The most distinctive residue at this site is a target glutamate that the starting nanobody met with hydrogen-bonding and greasy side chains alike. The target is an RNA polymerase sigma factor 70 region 4 type 2 domain-containing protein from an unclassified Leifsonia, possibly just one domain of it.

Target: MDTVDKLTVRKAFATLPDRWRTVLWYSEVEGMGATEIAGKLDITPAAAAMLTYRARQGLRRAWHAAASD

Starting nanobody: QVQLVESGGGVVQPGRSLRLSCAASGSIFFISIMGWYRQAPGKQRELVASIRSGSGRTNYADSVKGRFTISRDNSKNTMYLQMNSLKPEDTAVYYCYAEESSLLKIVGGEYYDYWGQGTQVTVSS

Co-folded model of the target and the binder:
């Protein structure tokens, strides 16, 4: 199992669309759940959960691309 | 890896003030929460105060509300605990604490809590 390089994760995060960075910040740094995020973004909790899911997949893709380089 | 270094502890009389500092260095981009815990002899370690790195939201133990203030100076990567109106029951070792965000978990990485070495605060006549 490869050690995750924190600098590479930071770079990958920086490449994401603003909307994805925002929702990941709310969920992972601010510790918000879908209901709180929904309130912040004026969307439904289901939409917030889906957006968070897409943003997480986006980070994984960006990480994989940066790590293979 | 994150290093936390506390300072500012000491011996003071009841009713006086102290200001604790915690300087953070290393890979601090991923730190989501910083805070202070304390442990008095024979007691369990308890949360005193915490602050979120992004929003600045604070949380305080009931026993210190209105007397203690946590703050952060981003330019110095330093967190402070201003302790006013100190009481003998505030006597404890105070530990700086930092928690990594779960961003690293998303890509399968480990994330950790970090602790300082502790600084003694003694409130005595």
């Amino acid at each position: 199992m490869d050690t995750v390089d924190k600098l590479t994760v930071r770079k990958a995060f920086a490449t994401l669309p603003d909307r994805w960075r925002t929702v990941l910040w709310y969920s992972e740094v601010e510790g918000m759940g879908a209901t709180e995020i929904a309130g912040k973004l004026d969307i439904t909790p289901a939409a917030a959960a889906m957006l968070t899911y897409r943003a997480r997949q986006g980070l994984r893709r960006a990480w994989h691309a940066a790590a293979s380089d | 890896q994150v290093q936390l270094v506390e300072s500012g502890g000491g011996v003071v009389q009841p009713g006086r003030s102290l200001r604790l500092s915690c300087a953070a260095s290393g890979s601090i981009f991923f730190i989501s929460i910083m805070g202070w815990y304390r442990q008095a002899p024979g007691k369990q370690r308890e949360l005193v105060a915490s602050i979120r790195s992004g929003s600045g939201r604070t949380n305080y133990a009931d026993s210190v509300k209105g007397r203690f203030t946590i703050s952060r100076d981003n330019s110095k990567n330093t967190m402070y605990l201003q302790m006013n109106s100190l009481k003998p029951e505030d006597t404890a070792v105070y530990y700086c604490y930092a928690e990594e965000s779960s961003l690293l978990k998303i890509v399968g990485g480990e994330y950790y809590d970090y602790w300082g070495q502790g600084t003694q605060v003694t409130v005595s006549s």

Nothing was measured in a lab: both the structures and the verdicts came from computer predictions. Numbering is sequential along each chain, with no antibody scheme.

That glutamate, Glu28, lay in a mostly helical surface. The binder's CDR1 covered target Arg10 and Phe13, CDR2 approached target Glu30, and CDR3 stretched from target Lys6 to Trp63. Each round was compared with the incumbent, the best design so far.

## Round 1

The Ser55→His/Glu110→Lys variant showed better predicted binding and became the incumbent. In CDR2, His55 kept a hydrogen bond to target Glu30, rested against it and added a bond to Lys40. In CDR3, Lys110 reached target Asp2, where the glutamate had made no lasting contact. Positive charge plausibly suited that acidic neighbor, though either swap could have helped.

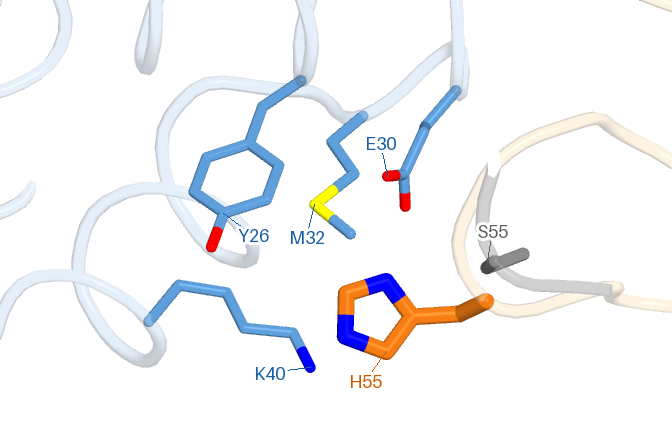
Ser55→His near target Glu30, Met32 and Lys40, with the old side chain gray, the new one orange and target residues blue. In every panel, a dashed line is a polar contact in that particular model; only those that persist from model to model count as bonds in the text.

## Round 2

With Phe30→Glu/Ser101→Asn, the modelled complex was less stable. Binder Phe30 had covered target Lys6, Val9 and Arg10, but its replacement met only Trp25. Asn101 lost the serine's contact with target Val29. New hydrogen bonds elsewhere apparently could not repay the lost packing.

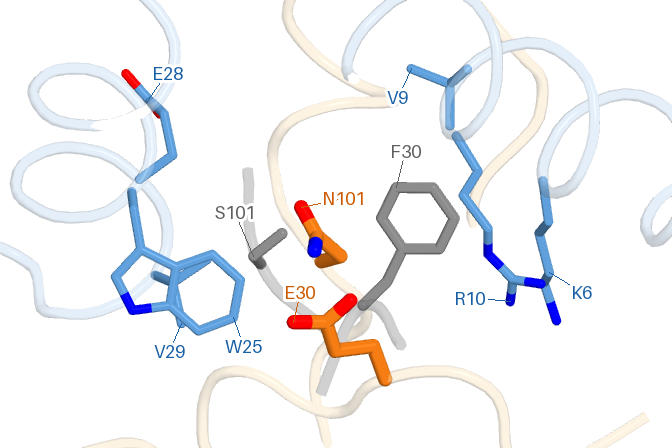
Phe30→Glu/Ser101→Asn with target Lys6, Val9, Arg10, Trp25 and Val29.

## Round 3

Incorporating Leu103→Glu/Leu104→Phe sharply reduced predicted affinity, and the binder could not be placed reliably. Leu103 had lain against target Phe13 and Glu28, and Leu104 against Lys6 and Val9. A carboxylate between an aromatic ring and another acid was the likelier problem.

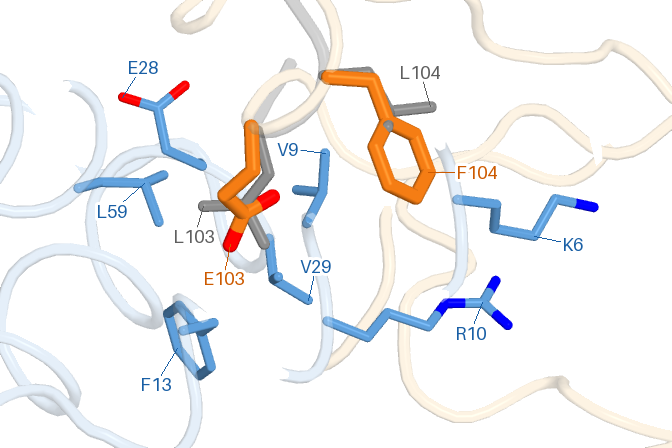
Leu103→Glu/Leu104→Phe with target Lys6, Val9, Phe13 and Glu28.

## Round 4

The Gly54→Phe/Lys105→Gly variant showed essentially unchanged predicted binding and was not kept. Phe54 leaned on target Trp25 and made a backbone hydrogen bond to Glu30, both only grazed by the glycine. Position 105 had no lasting contact either way. The extra contacts brought no net gain.

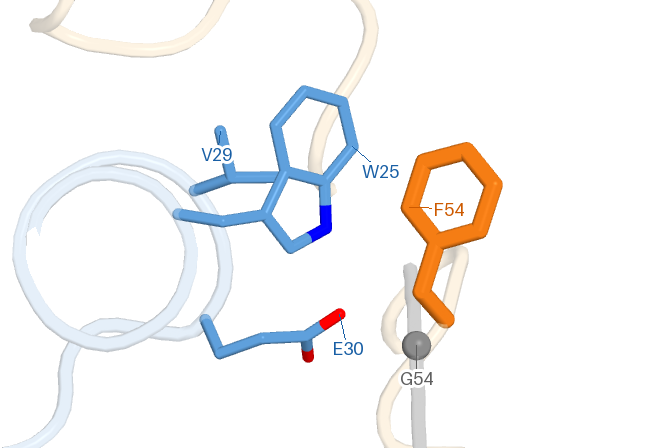
Gly54→Phe beside target Trp25, Val29 and Glu30.

## Round 5

Given His55→Gly/Val107→Leu, the complex was predicted to be far less stable, with no trustworthy docking. Glycine removed the side chain that bonded target Glu30 and Lys40. Val107 had nestled against target Arg60 and Trp63, where the longer leucine may have fitted poorly.

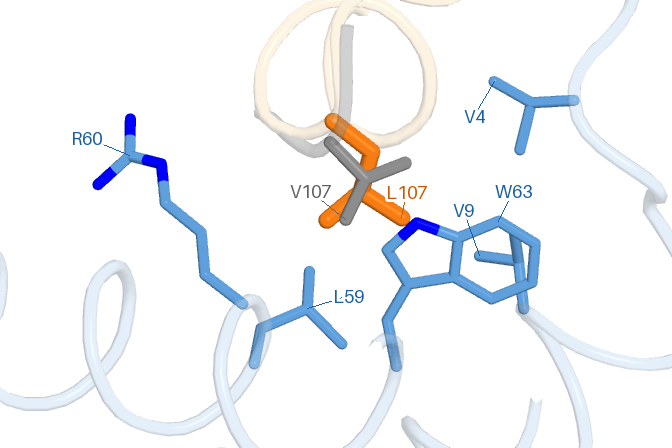
Val107→Leu among target Val9, Leu59, Arg60 and Trp63.

## Round 6

Introducing His55→Gln/Val107→Lys cut predicted affinity steeply, again leaving the placement uncertain. Glutamine could in principle still hydrogen-bond, whereas lysine brought positive charge to a greasy spot beside target Arg60. Since the same positions changed together again, the blame could not be divided.

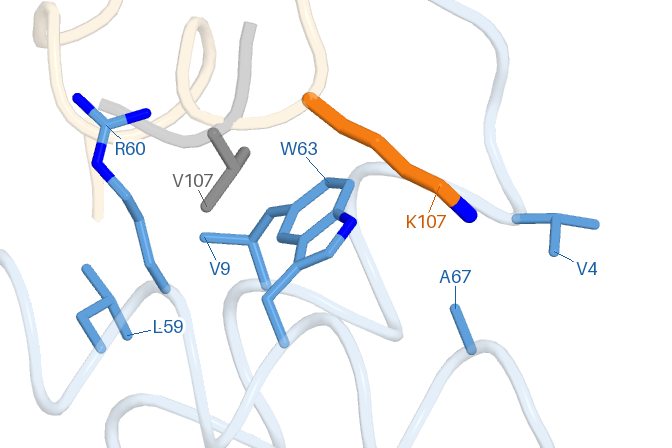
Val107→Lys among target Val9, Leu59, Arg60 and Trp63.

## Round 7

The Phe30→Asp/Ile106→Tyr variant showed much poorer predicted binding and no dependable bound structure. Aspartate stripped CDR1 of a ring that had covered target Val9. Ile106 had fitted among target Glu28, Arg56, Leu59 and Arg60, its backbone bonded to Arg60, and tyrosine may have been too bulky there.

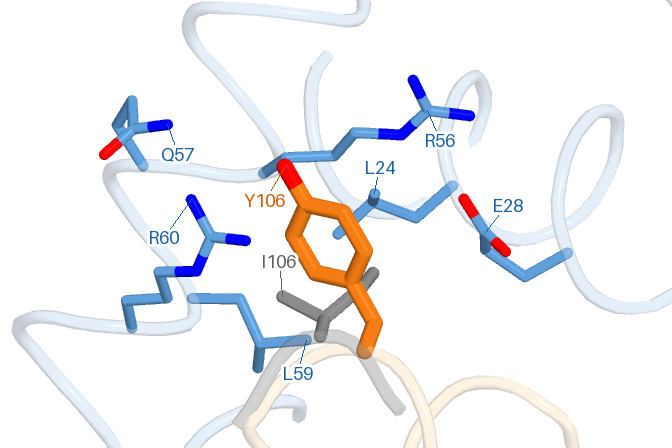
Ile106→Tyr among target Glu28, Arg56, Leu59 and Arg60.

## Round 8

Once the binder acquired Glu100→Tyr/Ser102→Glu, the modelled complex was less stable and its arrangement doubtful. Tyrosine could not keep Glu100's salt bridge to target Lys6. Ser102 had hydrogen-bonded target Glu28, which a glutamate would probably repel.

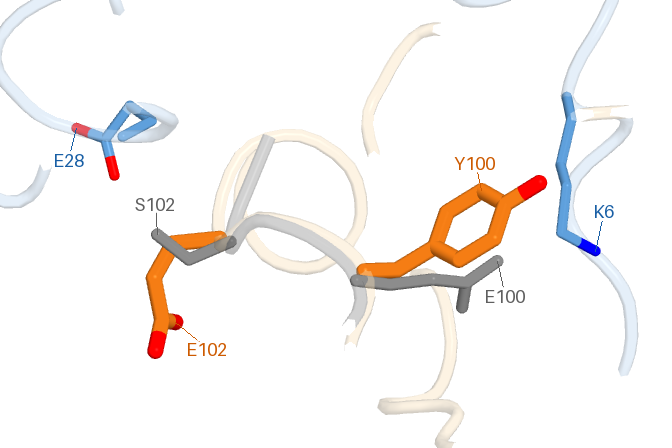
Glu100→Tyr/Ser102→Glu with target Lys6 and Glu28.

## Round 9

Incorporating Leu103→Ile/Leu104→Phe boosted predicted affinity greatly, giving a new incumbent. Ile103 retained target Phe13 and Glu28 and added Leu59, while Phe104 covered Lys6 and Val9 as leucine had. Binder Phe30 shifted from target Lys6 toward Phe13 and Trp25, suggesting a snugger hydrophobic cluster. Round 3 had also carried Phe104, so its loss pointed to Glu103.

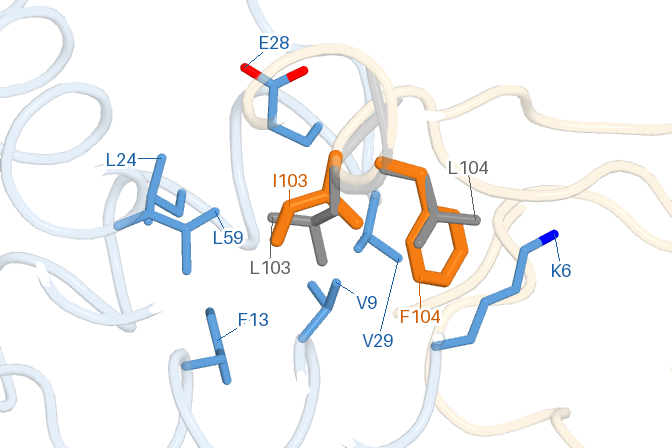
Leu103→Ile/Leu104→Phe with target Lys6, Val9, Phe13, Glu28 and Leu59.

## Round 10

The Ser102→Ala/Gly109→Asn variant showed poorer predicted binding. Alanine lacked the hydroxyl that had bonded target Glu28, a plausible cost. Asn109 only brushed target Asp5, Val9 and Trp63, and neighboring Lys110 lost a backbone hydrogen bond to target Asp2.

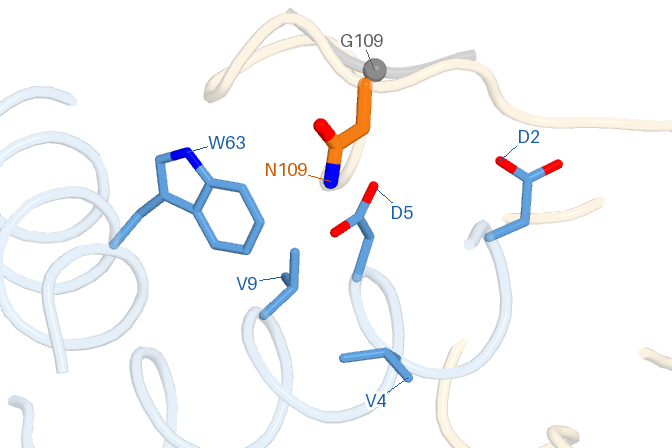
Gly109→Asn near target Asp2, Asp5, Val9 and Trp63.

## Round 11

With Ser53→Arg/Gly108→Leu, the modelled complex was more stable, and this design became the incumbent. Both old residues had hardly reached the target. Arg53 now lay along target Trp25 and Val29, while Leu108 settled against Asp5, Val9 and Trp63. Covering those nonpolar surfaces probably helped, and binder Ser102 also gained a backbone-to-backbone bond with target Glu28.

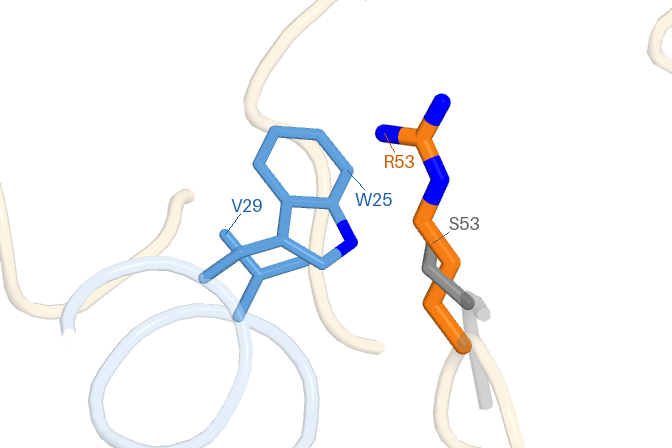
Ser53→Arg beside target Trp25 and Val29.

## Round 12

Adding Ser27→Pro/Ser32→Lys to CDR1 reduced predicted affinity. Proline gave up Ser27's hydrogen bond to target Lys6 and merely skimmed Leu7. Lys32 touched target Val29, as serine had, but found no partner for its charge.

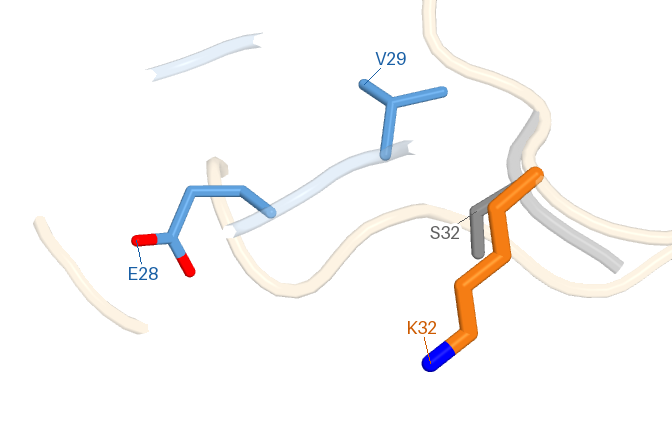
Ser32→Lys beside target Glu28 and Val29.

## Round 13

The Ser32→Arg/Phe104→Tyr variant showed far poorer predicted binding. Arg32 still met target Val29, and Tyr104 still covered Lys6 and Val9, so the contacts did not explain the drop. Burying a charge or a hydroxyl against those valines was one possible cause.

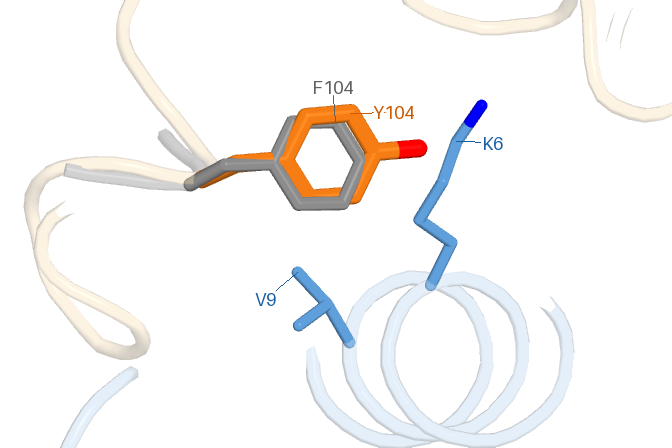
Phe104→Tyr against target Lys6 and Val9.

## Round 14

Given Phe29→Tyr/Arg57→Thr, the modelled complex was about as stable as before, and the incumbent stayed. Tyr29 preserved the ring's contacts with target Arg10, Phe13 and Trp25. Thr57 lost arginine's salt bridge to target Glu36 and its hydrogen bond to the Gly31 backbone. Those links seemed dispensable, unless the tyrosine compensated.

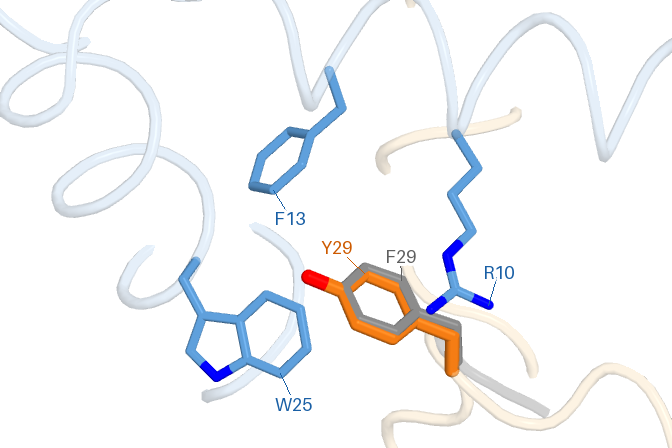
Phe29→Tyr against target Arg10, Phe13 and Trp25.

## Round 15

Incorporating Ser32→Tyr/Arg57→Asp reduced predicted affinity heavily. Tyr32 stayed against target Val29, while Asp57 lost the arginine's contacts. Since losing them had been tolerated in round 14, crowding at binder position 32 or an acid near target Glu36 seemed likelier causes.

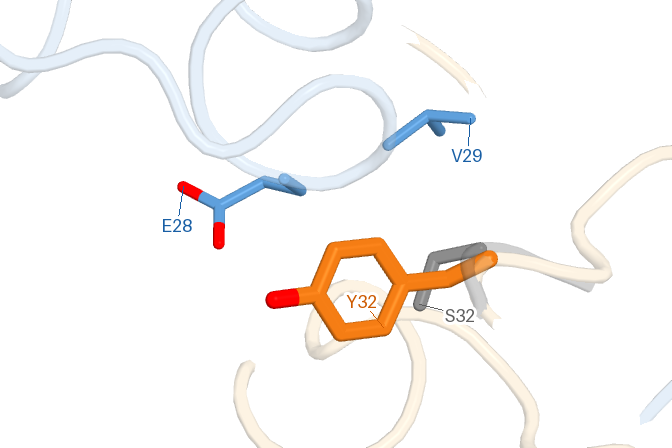
Ser32→Tyr beside target Glu28 and Val29.

## Round 16

The Ile103→Leu/Phe104→Leu variant showed much poorer predicted binding. Leu103 touched target Leu24 in place of Leu59, and Leu104 kept Lys6 and Val9. Binder Phe30 let go of target Phe13 and Trp25, and Ser102 lost its backbone bond to Glu28. This reversal of round 9 suggested that the pair's shapes helped seat their neighbors.

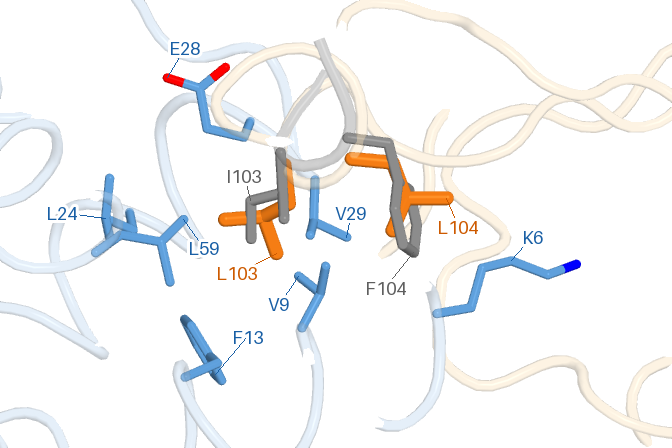
Ile103→Leu/Phe104→Leu with target Lys6, Val9, Phe13, Leu24, Glu28 and Leu59.

## Round 17

With Gly54→Ala/Arg57→Pro in CDR2, the complex was predicted to be less stable. Ala54 gained contact with target Glu30, but Pro57 abandoned Gly31 and Glu36, and binder Arg53 slipped off target Val29. Earlier swaps at both positions had been tolerated, so proline's backbone constraint was a reasonable suspect.

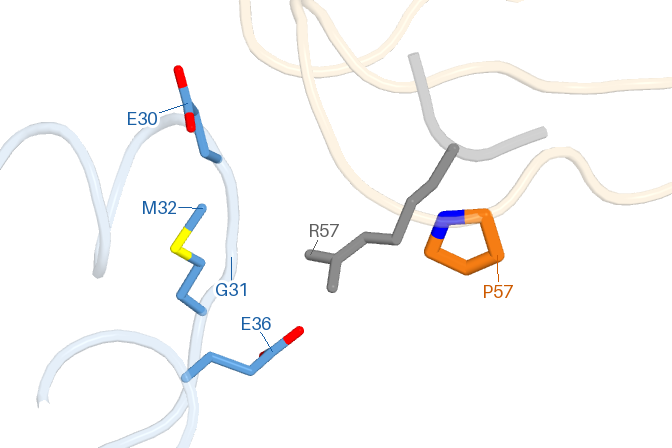
Arg57→Pro near target Glu30, Gly31, Met32 and Glu36.

## Round 18

Incorporating Arg53→Ser/Phe104→Leu sharply lowered predicted affinity. Ser53 lost target Trp25 and barely reached Val29. Leu104 held Lys6 and Val9, yet binder Phe30 again left target Trp25, Ser102's backbone bond went, and Ile103 left target Leu59. The echo of round 16 implicated Leu104 without isolating it.

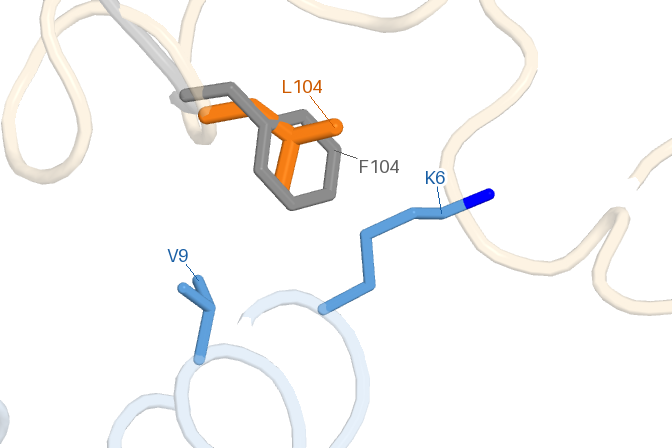
Phe104→Leu against target Lys6 and Val9.

## What this target wants

The best design came from round 11 and carried Ser53→Arg/Ser55→His/Leu103→Ile/Leu104→Phe/Gly108→Leu/Glu110→Lys. Its interface was modelled confidently, and its predicted binding was far better than the start's.

Final nanobody: QVQLVESGGGVVQPGRSLRLSCAASGSIFFISIMGWYRQAPGKQRELVASIRRGHGRTNYADSVKGRFTISRDNSKNTMYLQMNSLKPEDTAVYYCYAEESSIFKIVLGKYYDYWGQGTQVTVSS

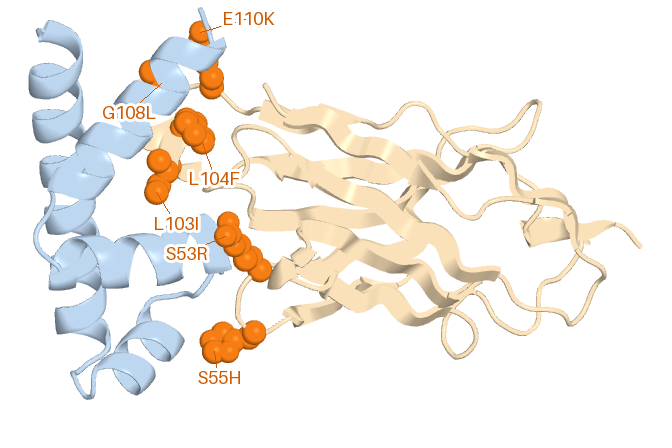
The final complex, target pale blue and binder pale orange, with side chains differing from the start as orange spheres.

The predictions favored a closely fitted hydrophobic core, although paired swaps left individual credit uncertain. In CDR3, that meant Ile103 against target Phe13 and Leu59, Phe104 over Lys6 and Val9, and aliphatic Ile106, Val107 and Leu108 along the surface around Arg60 and Trp63. In CDR1, it meant aromatic rings at 29 and 30 over target Arg10, Phe13 and Trp25, with CDR2's long Arg53 also covering Trp25.

Among polar contacts, they favored small Ser102 bonding target Glu28, Glu100 and Ser27 engaging target Lys6, and Lys110 forming a salt bridge with target Asp2. His55 was retained, though it ended up against target Met32 without its earlier hydrogen bonds.

Binder positions 54, 57 and 105 looked more forgiving. The predictions argued against designs with acids at binder positions 30, 57, 102 or 103, large side chains at 32, leucine or tyrosine at 104, bigger residues at 106 or 107, or proline at 27 or 57.